Side-chain swaps in a minibinder against RuvC

A protein surface that mixes charged side chains, exposed backbone and hydrophobic patches poses a chemical problem: a partner has to cover the nonpolar parts while compensating the polar groups for the water they lose. The site considered here, on the bacterial crossover junction endodeoxyribonuclease RuvC, was such a surface, and its partner was a 90-residue minibinder.

Target sequence: MVLAGFDPGSIVTGYGVIVIEEGRFKALEYGCIRTGKKTTLADKLEQIYQDVESVLREYQPEEVVVEKAFYHKNAQVSMILGHVRGVIMLAARLNKAHVVEMTPTAIKKMVTGNGSAGKDRVKYMATRLLGLKLPPESADAADALGMALAHALCTTRG

Starting binder sequence: MKKSLTDKELEKYFKNVLQNVRRAFIFPEEAAKLFQKYKKEFIRELKRLVKEGKSPDDASVDAYIFILDKMEKEKPELFKWMGELNEENR

Predicted starting complex, target first:
């Protein structure tokens, strides 16, 4: 079973692809999608779509995990993140992947046993459970791997 | 913030981590049994970290990691499929 997690960001979107085989979790690929040279939102969304589509086509995940949307005081940031989430969800459905949403609290609880754990601890535990020699250098990639792993832990074992 | 935890709070943290152990390991009941063997050490470490000023939530995860290291030393075969023995580097 292959799972992909995407961590939407206004400049950087993290991704992580894992496989579940014989009860073990393995990271297949992880990294970041960057829109640094694009000047318009539409151009940024096109770049994000193309890169997400490339990941989905290569790994053919059965499920795509995204962080559950929330609204906060910075309405512009919330709106941009909503656009990015929409692109990821659309790409997932066009590649016949089921879309799963998880809250940050649920992700933290599944990875560390505590829904209020700091991000450093979530990253450490995700790194350890996936058998990575070193944690991802990008926080966005680490967050995306954590999302995929949290869902895997929720569905395969409990 | 809080410098001491009640017995009920300590038990809740232990149960939550134990549930994570069952989810994280390929042999859930064997891993849970080993983790329970270290219950006293988990609680002692959690109390120590809270006294040092860590939030109880962060301290519970740090105590969990502390016990995982002990478990790996005692039964490295339990970690063969998920940790350093698996040699995954992605």
């Amino acid at each position: 079973m292959v799972l992909a997690g995407f961590d939407p960001g206004s400049i950087v979107t993290g991704y992580g692809v894992i496989v579940i085989e014989e009860g073990r979790f393995k990271a297949l690929e992880y990294g970041c999608i960057r829109t640094g040279k694009k000047t318009t939102l539409a151009d940024k969304l096109e770049q994000i779509y193309q890169d997400v589509e490339s990941v989905l086509r290569e790994y053919q995940p059965e499920e795509v995990v995204v962080e559950k949307a929330f609204y906060h005081k910075n309405a512009q940031v919330s709106m941009i993140l909503g656009h990015v989430r929409g692109v990821i969800m659309l790409a997932a459905r066009l590649n016949k992947a089921h879309v799963v949403e998880m809250t940050p609290t649920a992700i933290k609880k599944m990875v560390t046993g505590n829904g209020s754990a700091g991000k450093d601890r979530v990253k450490y535990m995700a790194t350890r459970l996936l058998g990575l020699k070193l944690p991802p250098e990008s926080a966005d990639a680490a967050d995306a791997l954590g999302m995929a792993l949290a869902h895997a832990l929720c569905t395969t074992r409990g | 913030m809080k410098k001491s935890l009640t017995d009920k709070e300590l038990e809740k943290y232990f149960k939550n981590v134990l549930q994570n152990v069952r989810r994280a390991f390929i042999f859930p009941e064997e891993a849970a049994k080993l983790f329970q063997k270290y219950k006293k050490e988990f609680i002692r470490e959690l109390k120590r970290l809270v006294k040092e000023g860590k939030s109880p939530d962060d301290a519970s995860v740090d105590a969990y990691i502390f016990i995982l290291d002990k478990m790996e030393k005692e039964k490295p075969e339990l970690f063969k499929w998920m940790g350093e023995l698996n040699e995954e580097n992605r």

All structures and binding changes came from computational prediction of each variant's interface, and none was measured. Each round altered the working design, meaning the best binder so far, and was judged against it. Swaps were carried forward only where stated.

Round 1 made R90Q at the binder's C-terminus, where the arginine had no lasting contact with RuvC. Engineered into the working design, the swap was predicted to preserve binding. Q90 was equally unengaged, although binder I26 now rested against target R24. The terminal side chain probably contributed little, and the starting design stayed in place.

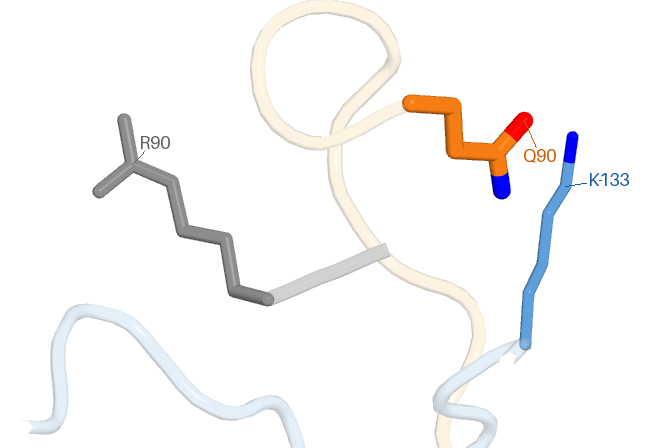
R90Q near target K133, with the old binder laid onto the new pose, the old side chain in gray, the new one in orange and the target residue in blue. Here and below, any dashes link polar atoms that lie close in one sampled model; the discussion ignores those that don't recur across predictions.

Round 2 made A24I+I65L. In binder helix 1, A24 touched target L129 and hydrogen-bonded through its backbone to R157, while I65 in helix 3 lay against target Y124 and M125. The pair was evaluated for its effect on binding, and the prediction was favorable, so both swaps were kept. I24 retained the alanine's contacts and also reached target L153, while L65 had the same partners as before. Fuller coverage of the target's leucines was a plausible cause, but neither swap was tested alone.

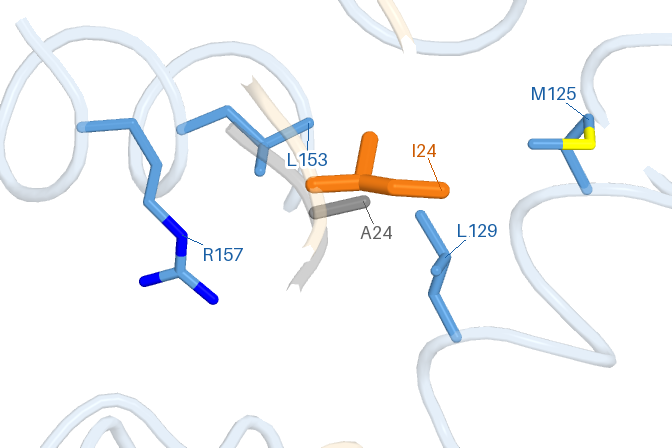
A24I among target M125, L129, L153 and R157.

Round 3 made V61T+L65I in helix 3, where V61 sat against target T112 and R121, and L65 against Y124 and M125. The computed expectation was that the pair weakened binding. Both new residues kept those partners, but binder D57 and S60 lost their hydrogen bonds to target N114, even as binder N20 gained contacts. A hydroxyl may have suited the valine's niche poorly, though the reversal at position 65 could also have been responsible.

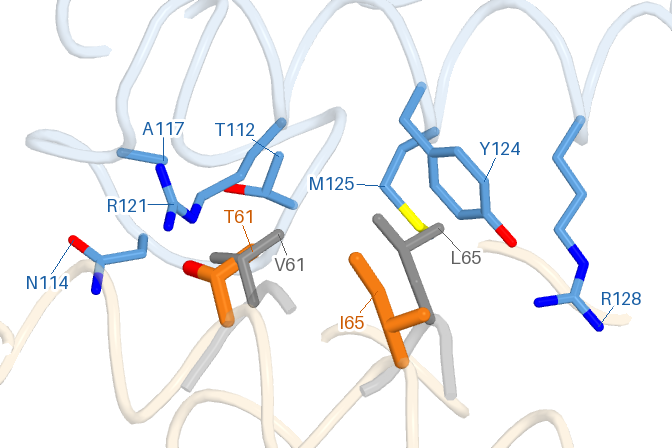
V61T+L65I with target T112, N114, R121, Y124 and M125.

Round 4 made M82K in a binder loop, at a methionine that leaned on target L129. In short, the prediction was worse binding. K82 gave up that contact and brought its positive charge near target R128, and binder L65 parted from target Y124. The swap apparently traded hydrophobic packing for repulsion.

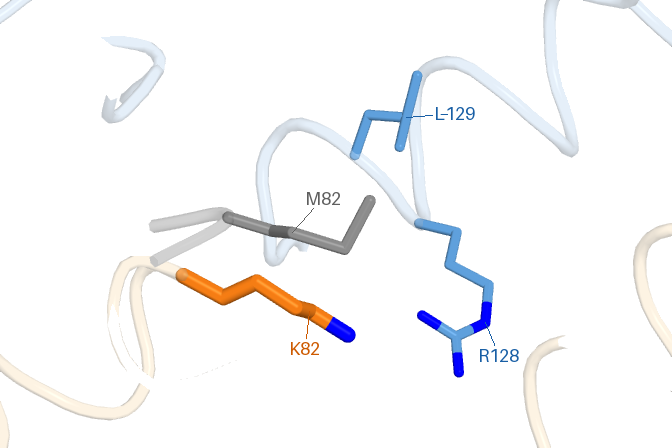
M82K beside target R128 and L129.

Round 5 made F27G, at a loop phenylalanine with no consistent target partner. Modelled binding under F27G was improved, and the swap joined the working design. G27 had no partner either, but binder W81 formed a backbone-to-backbone hydrogen bond with target F25, and binder L65 reached target R128. The backbone bond from binder R23 to target R157 disappeared. Glycine's flexibility may have let other parts of the binder settle against the target.

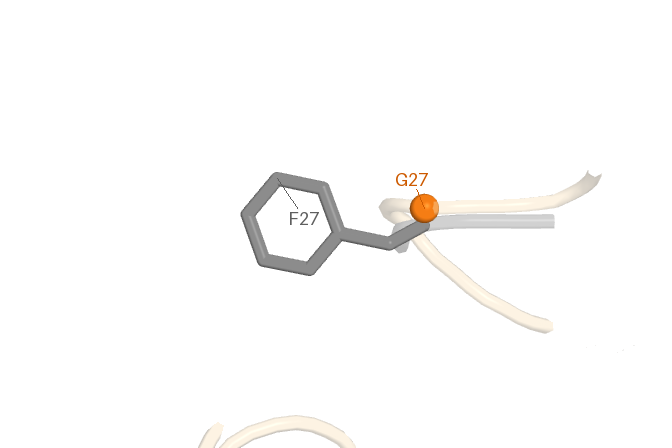
F27G, with no target residue close enough to be drawn.

Round 6 made L68Q in helix 3, where the leucine packed against target M125 and its backbone hydrogen-bonded to R128. Built into the working design, the swap was predicted to loosen binding greatly. The variant could not be placed reliably on RuvC, so its contacts were unknown. A polar amide was presumably a poor substitute for leucine against the methionine.

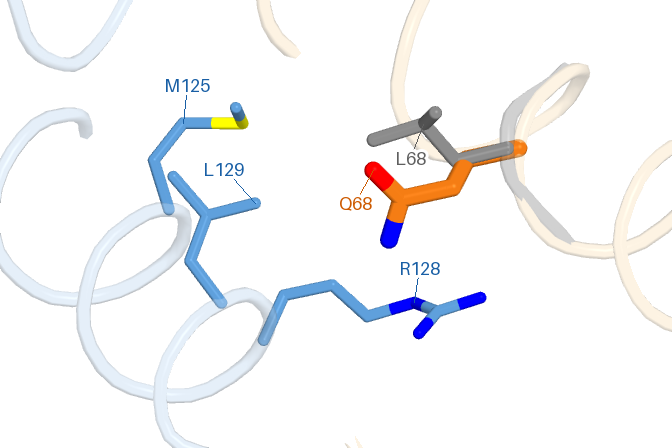
L68Q laid onto the earlier design's pose, with target M125, R128 and L129.

Round 7 made S60R, at a helix 3 serine that hydrogen-bonded to target N114. When its effect on binding was computed, the call was strongly unfavorable. R60 still bonded to N114 and also pressed against it, but binder D57 no longer packed there, and binder D58 lost its bond to the backbone of target G118. The long side chain probably crowded its neighbors along this target loop.

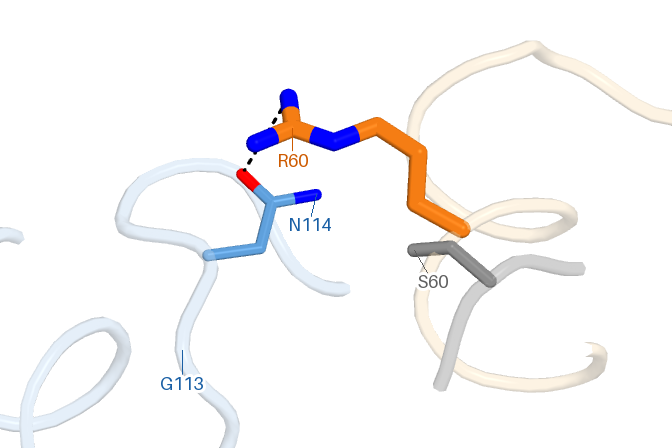
S60R next to target G113 and N114.

Round 8 made D57M in helix 3, where the aspartate hydrogen-bonded to target N114 and lay against both N114 and S116. The expectation from modelling was that D57M weakened binding substantially. Methionine kept the packing but could not keep the hydrogen bond, which suggested that this position needed a polar partner for N114 as well as a fit in shape.

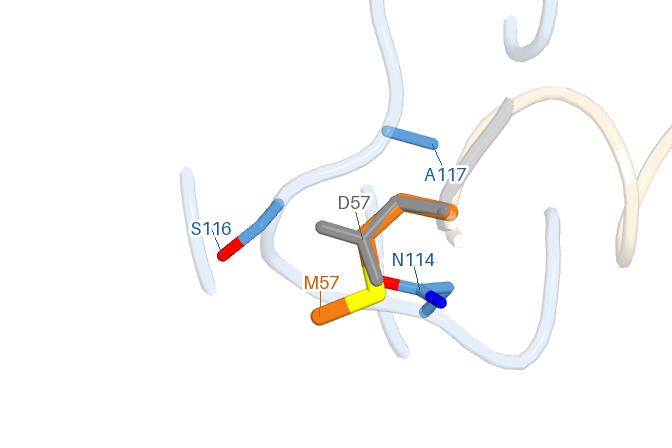
D57M with target N114, S116 and A117.

Round 9 made D62E, at a helix 3 aspartate that formed a salt bridge with target R121. In brief, much worse binding was predicted. E62 kept the bridge and packed against the arginine, but binder D58 lost its own bridge to it, and binder W81 lost its backbone bond to target F25. With the charge unchanged, the extra methylene seemed to have upset the way the acids shared R121.

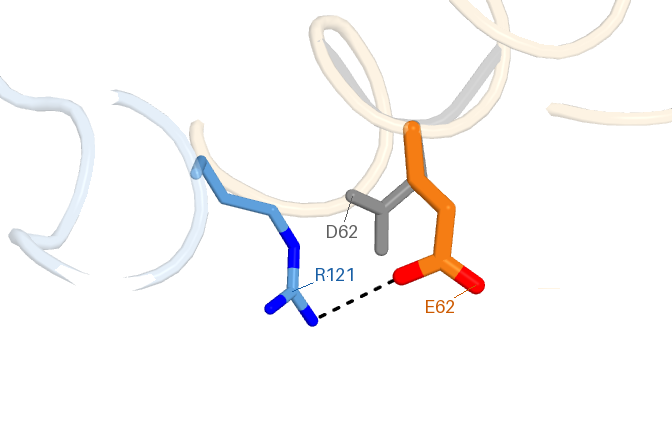
D62E beside target R121.

Round 10 made F79M+E88F. F79 in helix 4 only grazed target R128, as loop residue E88 did target K133. Predicted binding under the pair was impaired. M79 still grazed R128, and F88 brushed target Y30 and L132. Binder W81 lost its packing and backbone bond with target F25, and binder Y64 left target T112. These losses may have outweighed new contacts between binder R23 and target R157, but the two swaps could not be separated.

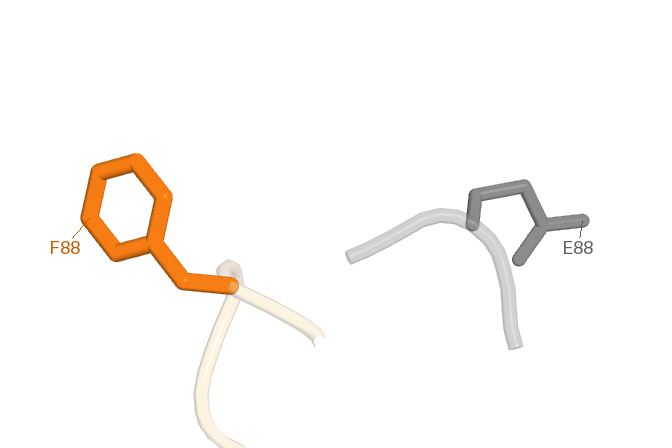
E88F, with the old binder laid onto the new pose and no target residue close enough to be drawn.

Round 11 made F25D, at a binder loop residue in marginal contact with target R157. Introduced into the working design, the swap loosened computed binding. D25 found no stable partner, binder I24 lost its hold on target L153 and R157, and the backbone bond from binder W81 to the target vanished. The ring may have helped to position the neighboring isoleucine.

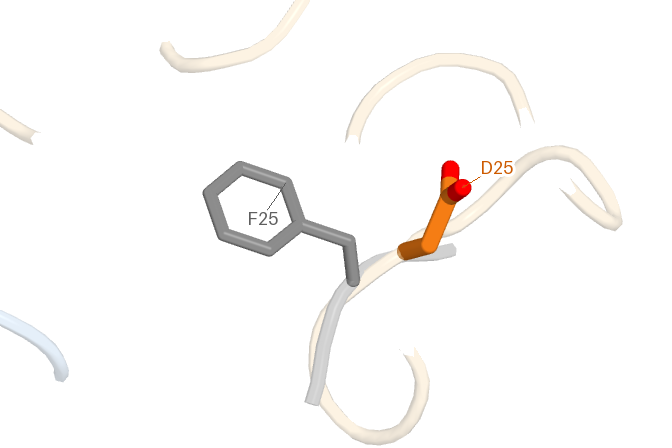
F25D in the binder, with no target residue near enough to be drawn.

Round 12 made V61F in helix 3, where the valine now nestled against target T112, R121 and M125. The swap was assessed for binding, and the prediction was strongly unfavorable. F61 touched the same residues, but binder D58 lost its hydrogen bond to target G118 and its packing against R121. The ring was probably too large to fit without disturbing D58.

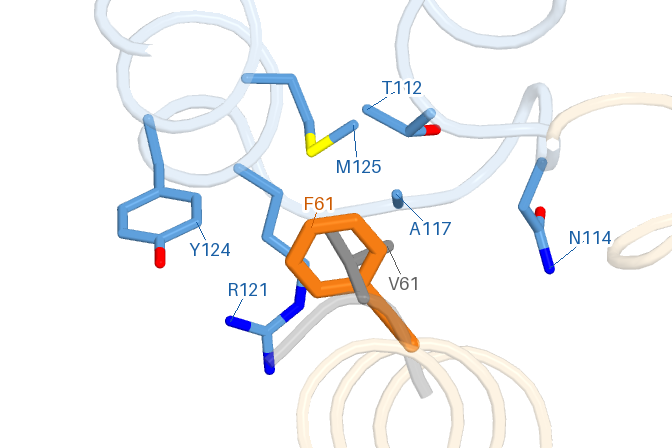
V61F among target T112, N114, A117, R121, Y124 and M125.

Round 13 made D58I in helix 3. The aspartate hydrogen-bonded to the backbone of target G118 and met R121 through both packing and a salt bridge. The modelling suggested that D58I weakened binding sharply. I58 made no persistent contact, the binder shifted on the target, and binder S60, Y64 and L65 lost interactions. Isoleucine could replace neither polar bond, so the helix had probably lost an anchor.

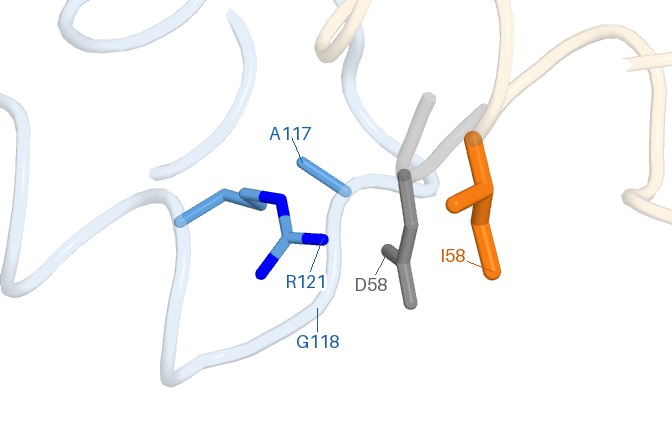
D58I with target A117, G118 and R121.

Round 14 made I26F, at a binder loop residue resting on target G23. Put briefly, the forecast was worse binding. F26 kept that contact and added another with target R157, so the contacts did not explain the result.

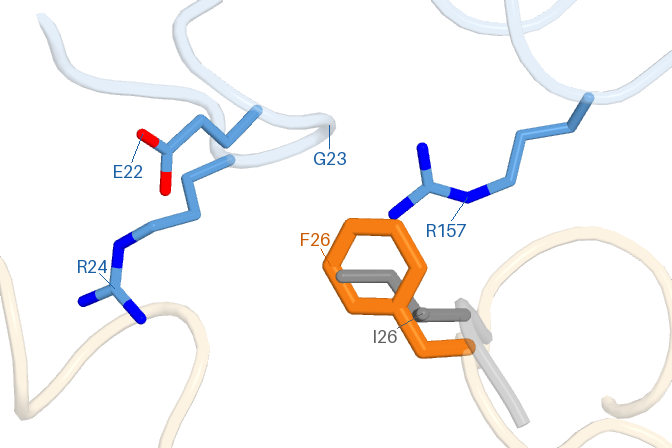
I26F near target E22, G23, R24 and R157.

Round 15 made Y13L+D62Y. Y13 in helix 1 skimmed target N114, and D62 held its salt bridge with target R121. Computed binding under the pair was severely impaired. L13 remained peripheral, while Y62 lay against R121 with no charge to offer. The binder shifted, and its D58 lost both packing and salt bridge with that arginine. Lost charge pairing was the likelier cause, although a contribution from Y13L could not be excluded.

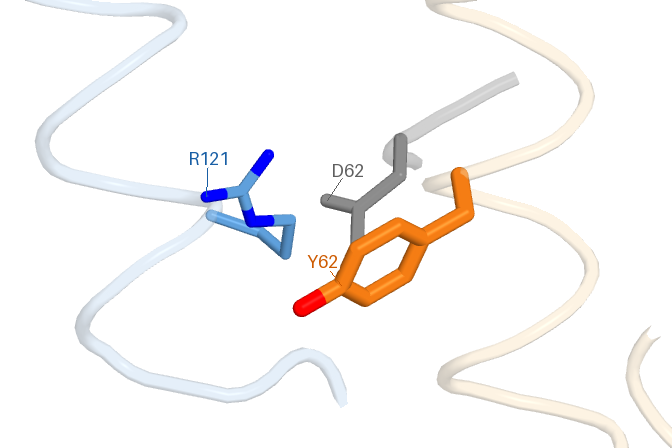
D62Y beside target R121.

Round 16 made D58Y+E84D. D58 engaged target G118 and R121, whereas loop residue E84 had no regular partner. Placed in the working design, the swaps were predicted to loosen binding greatly. No dependable arrangement of the complex emerged from which to read contacts. As with D58I, removal of the small acid was a reasonable explanation, though E84D was never tested alone.

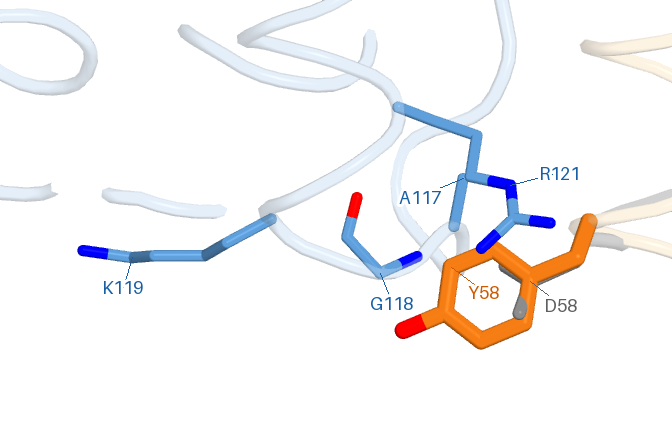
D58Y laid onto the earlier design's pose, with target A117, G118, K119 and R121.

Round 17 made E87N, at a loop glutamate that only just reached target K133. Its effect on binding was modelled, and the call was favorable, so the swap was kept. N87 had no sustained target contact, but nearby binder L85 now packed against target R24 and F25. The benefit appeared indirect, perhaps arising from a loop that lay more comfortably along the target strand.

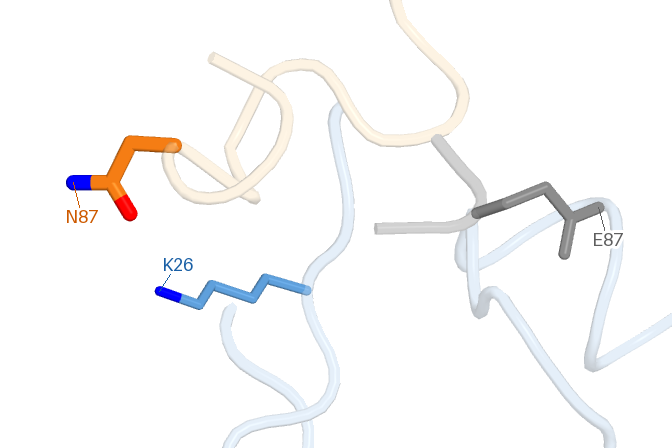
E87N near target K26.

Round 18 made D57E+L65F in helix 3. D57 hydrogen-bonded to target N114 and touched S116, and L65 lay across target Y124, M125 and R128. The pair was expected, from the computation, to weaken binding. E57 kept its packing, but neither it nor binder S60 bonded to N114. F65 exchanged target R128 for R121, and binder L68 lost contacts with target M125 and R128. Either larger side chain could have unseated the helix, and the missing bond at position 57 echoed D57M.

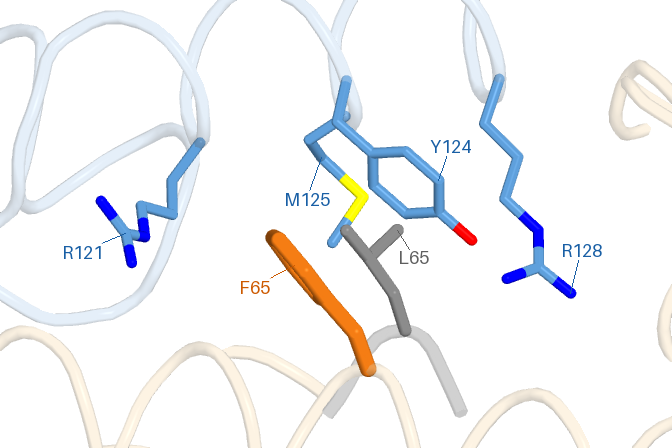
L65F with target R121, Y124, M125 and R128.

The best design overall was the working design from round 17, carrying A24I+F27G+I65L+E87N. It was predicted to bind far better than the starting design, and its interface was modelled with confidence.

Final binder sequence: MKKSLTDKELEKYFKNVLQNVRRIFIGPEEAAKLFQKYKKEFIRELKRLVKEGKSPDDASVDAYLFILDKMEKEKPELFKWMGELNNENR

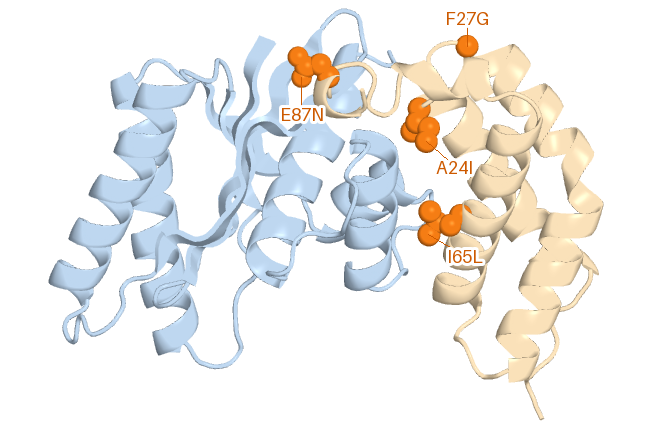
The whole final complex, with the target in pale blue, the binder in pale orange and the side chains that differ from the start as orange spheres.

The predictions favored an interface carried by binder helix 3, with short polar side chains at one end. Aspartates at positions 58 and 62 shared target R121, D58 also bonded to the backbone of target G118, and binder D57 and S60 hydrogen-bonded to target N114. The helix's nonpolar face did best with valine at 61 and leucines at 65 and 68, which together with binder Y64 covered target T112, Y124 and M125. Binder D69 and E72 paired with target R128, though neither was varied.

Around that helix, the predictions favored hydrophobic contacts: binder I24 on target L129 and L153, binder M82 on L129, and binder W81 and L85 on target R24 and F25. Glycine at binder position 27, asparagine at 87 and the original phenylalanine at 25 were preferred despite little direct contact. The changes to avoid were added length or bulk near target N114 and R121, even with charge conserved, removal of the acids facing those residues, and polar or positive side chains against target M125 and L129.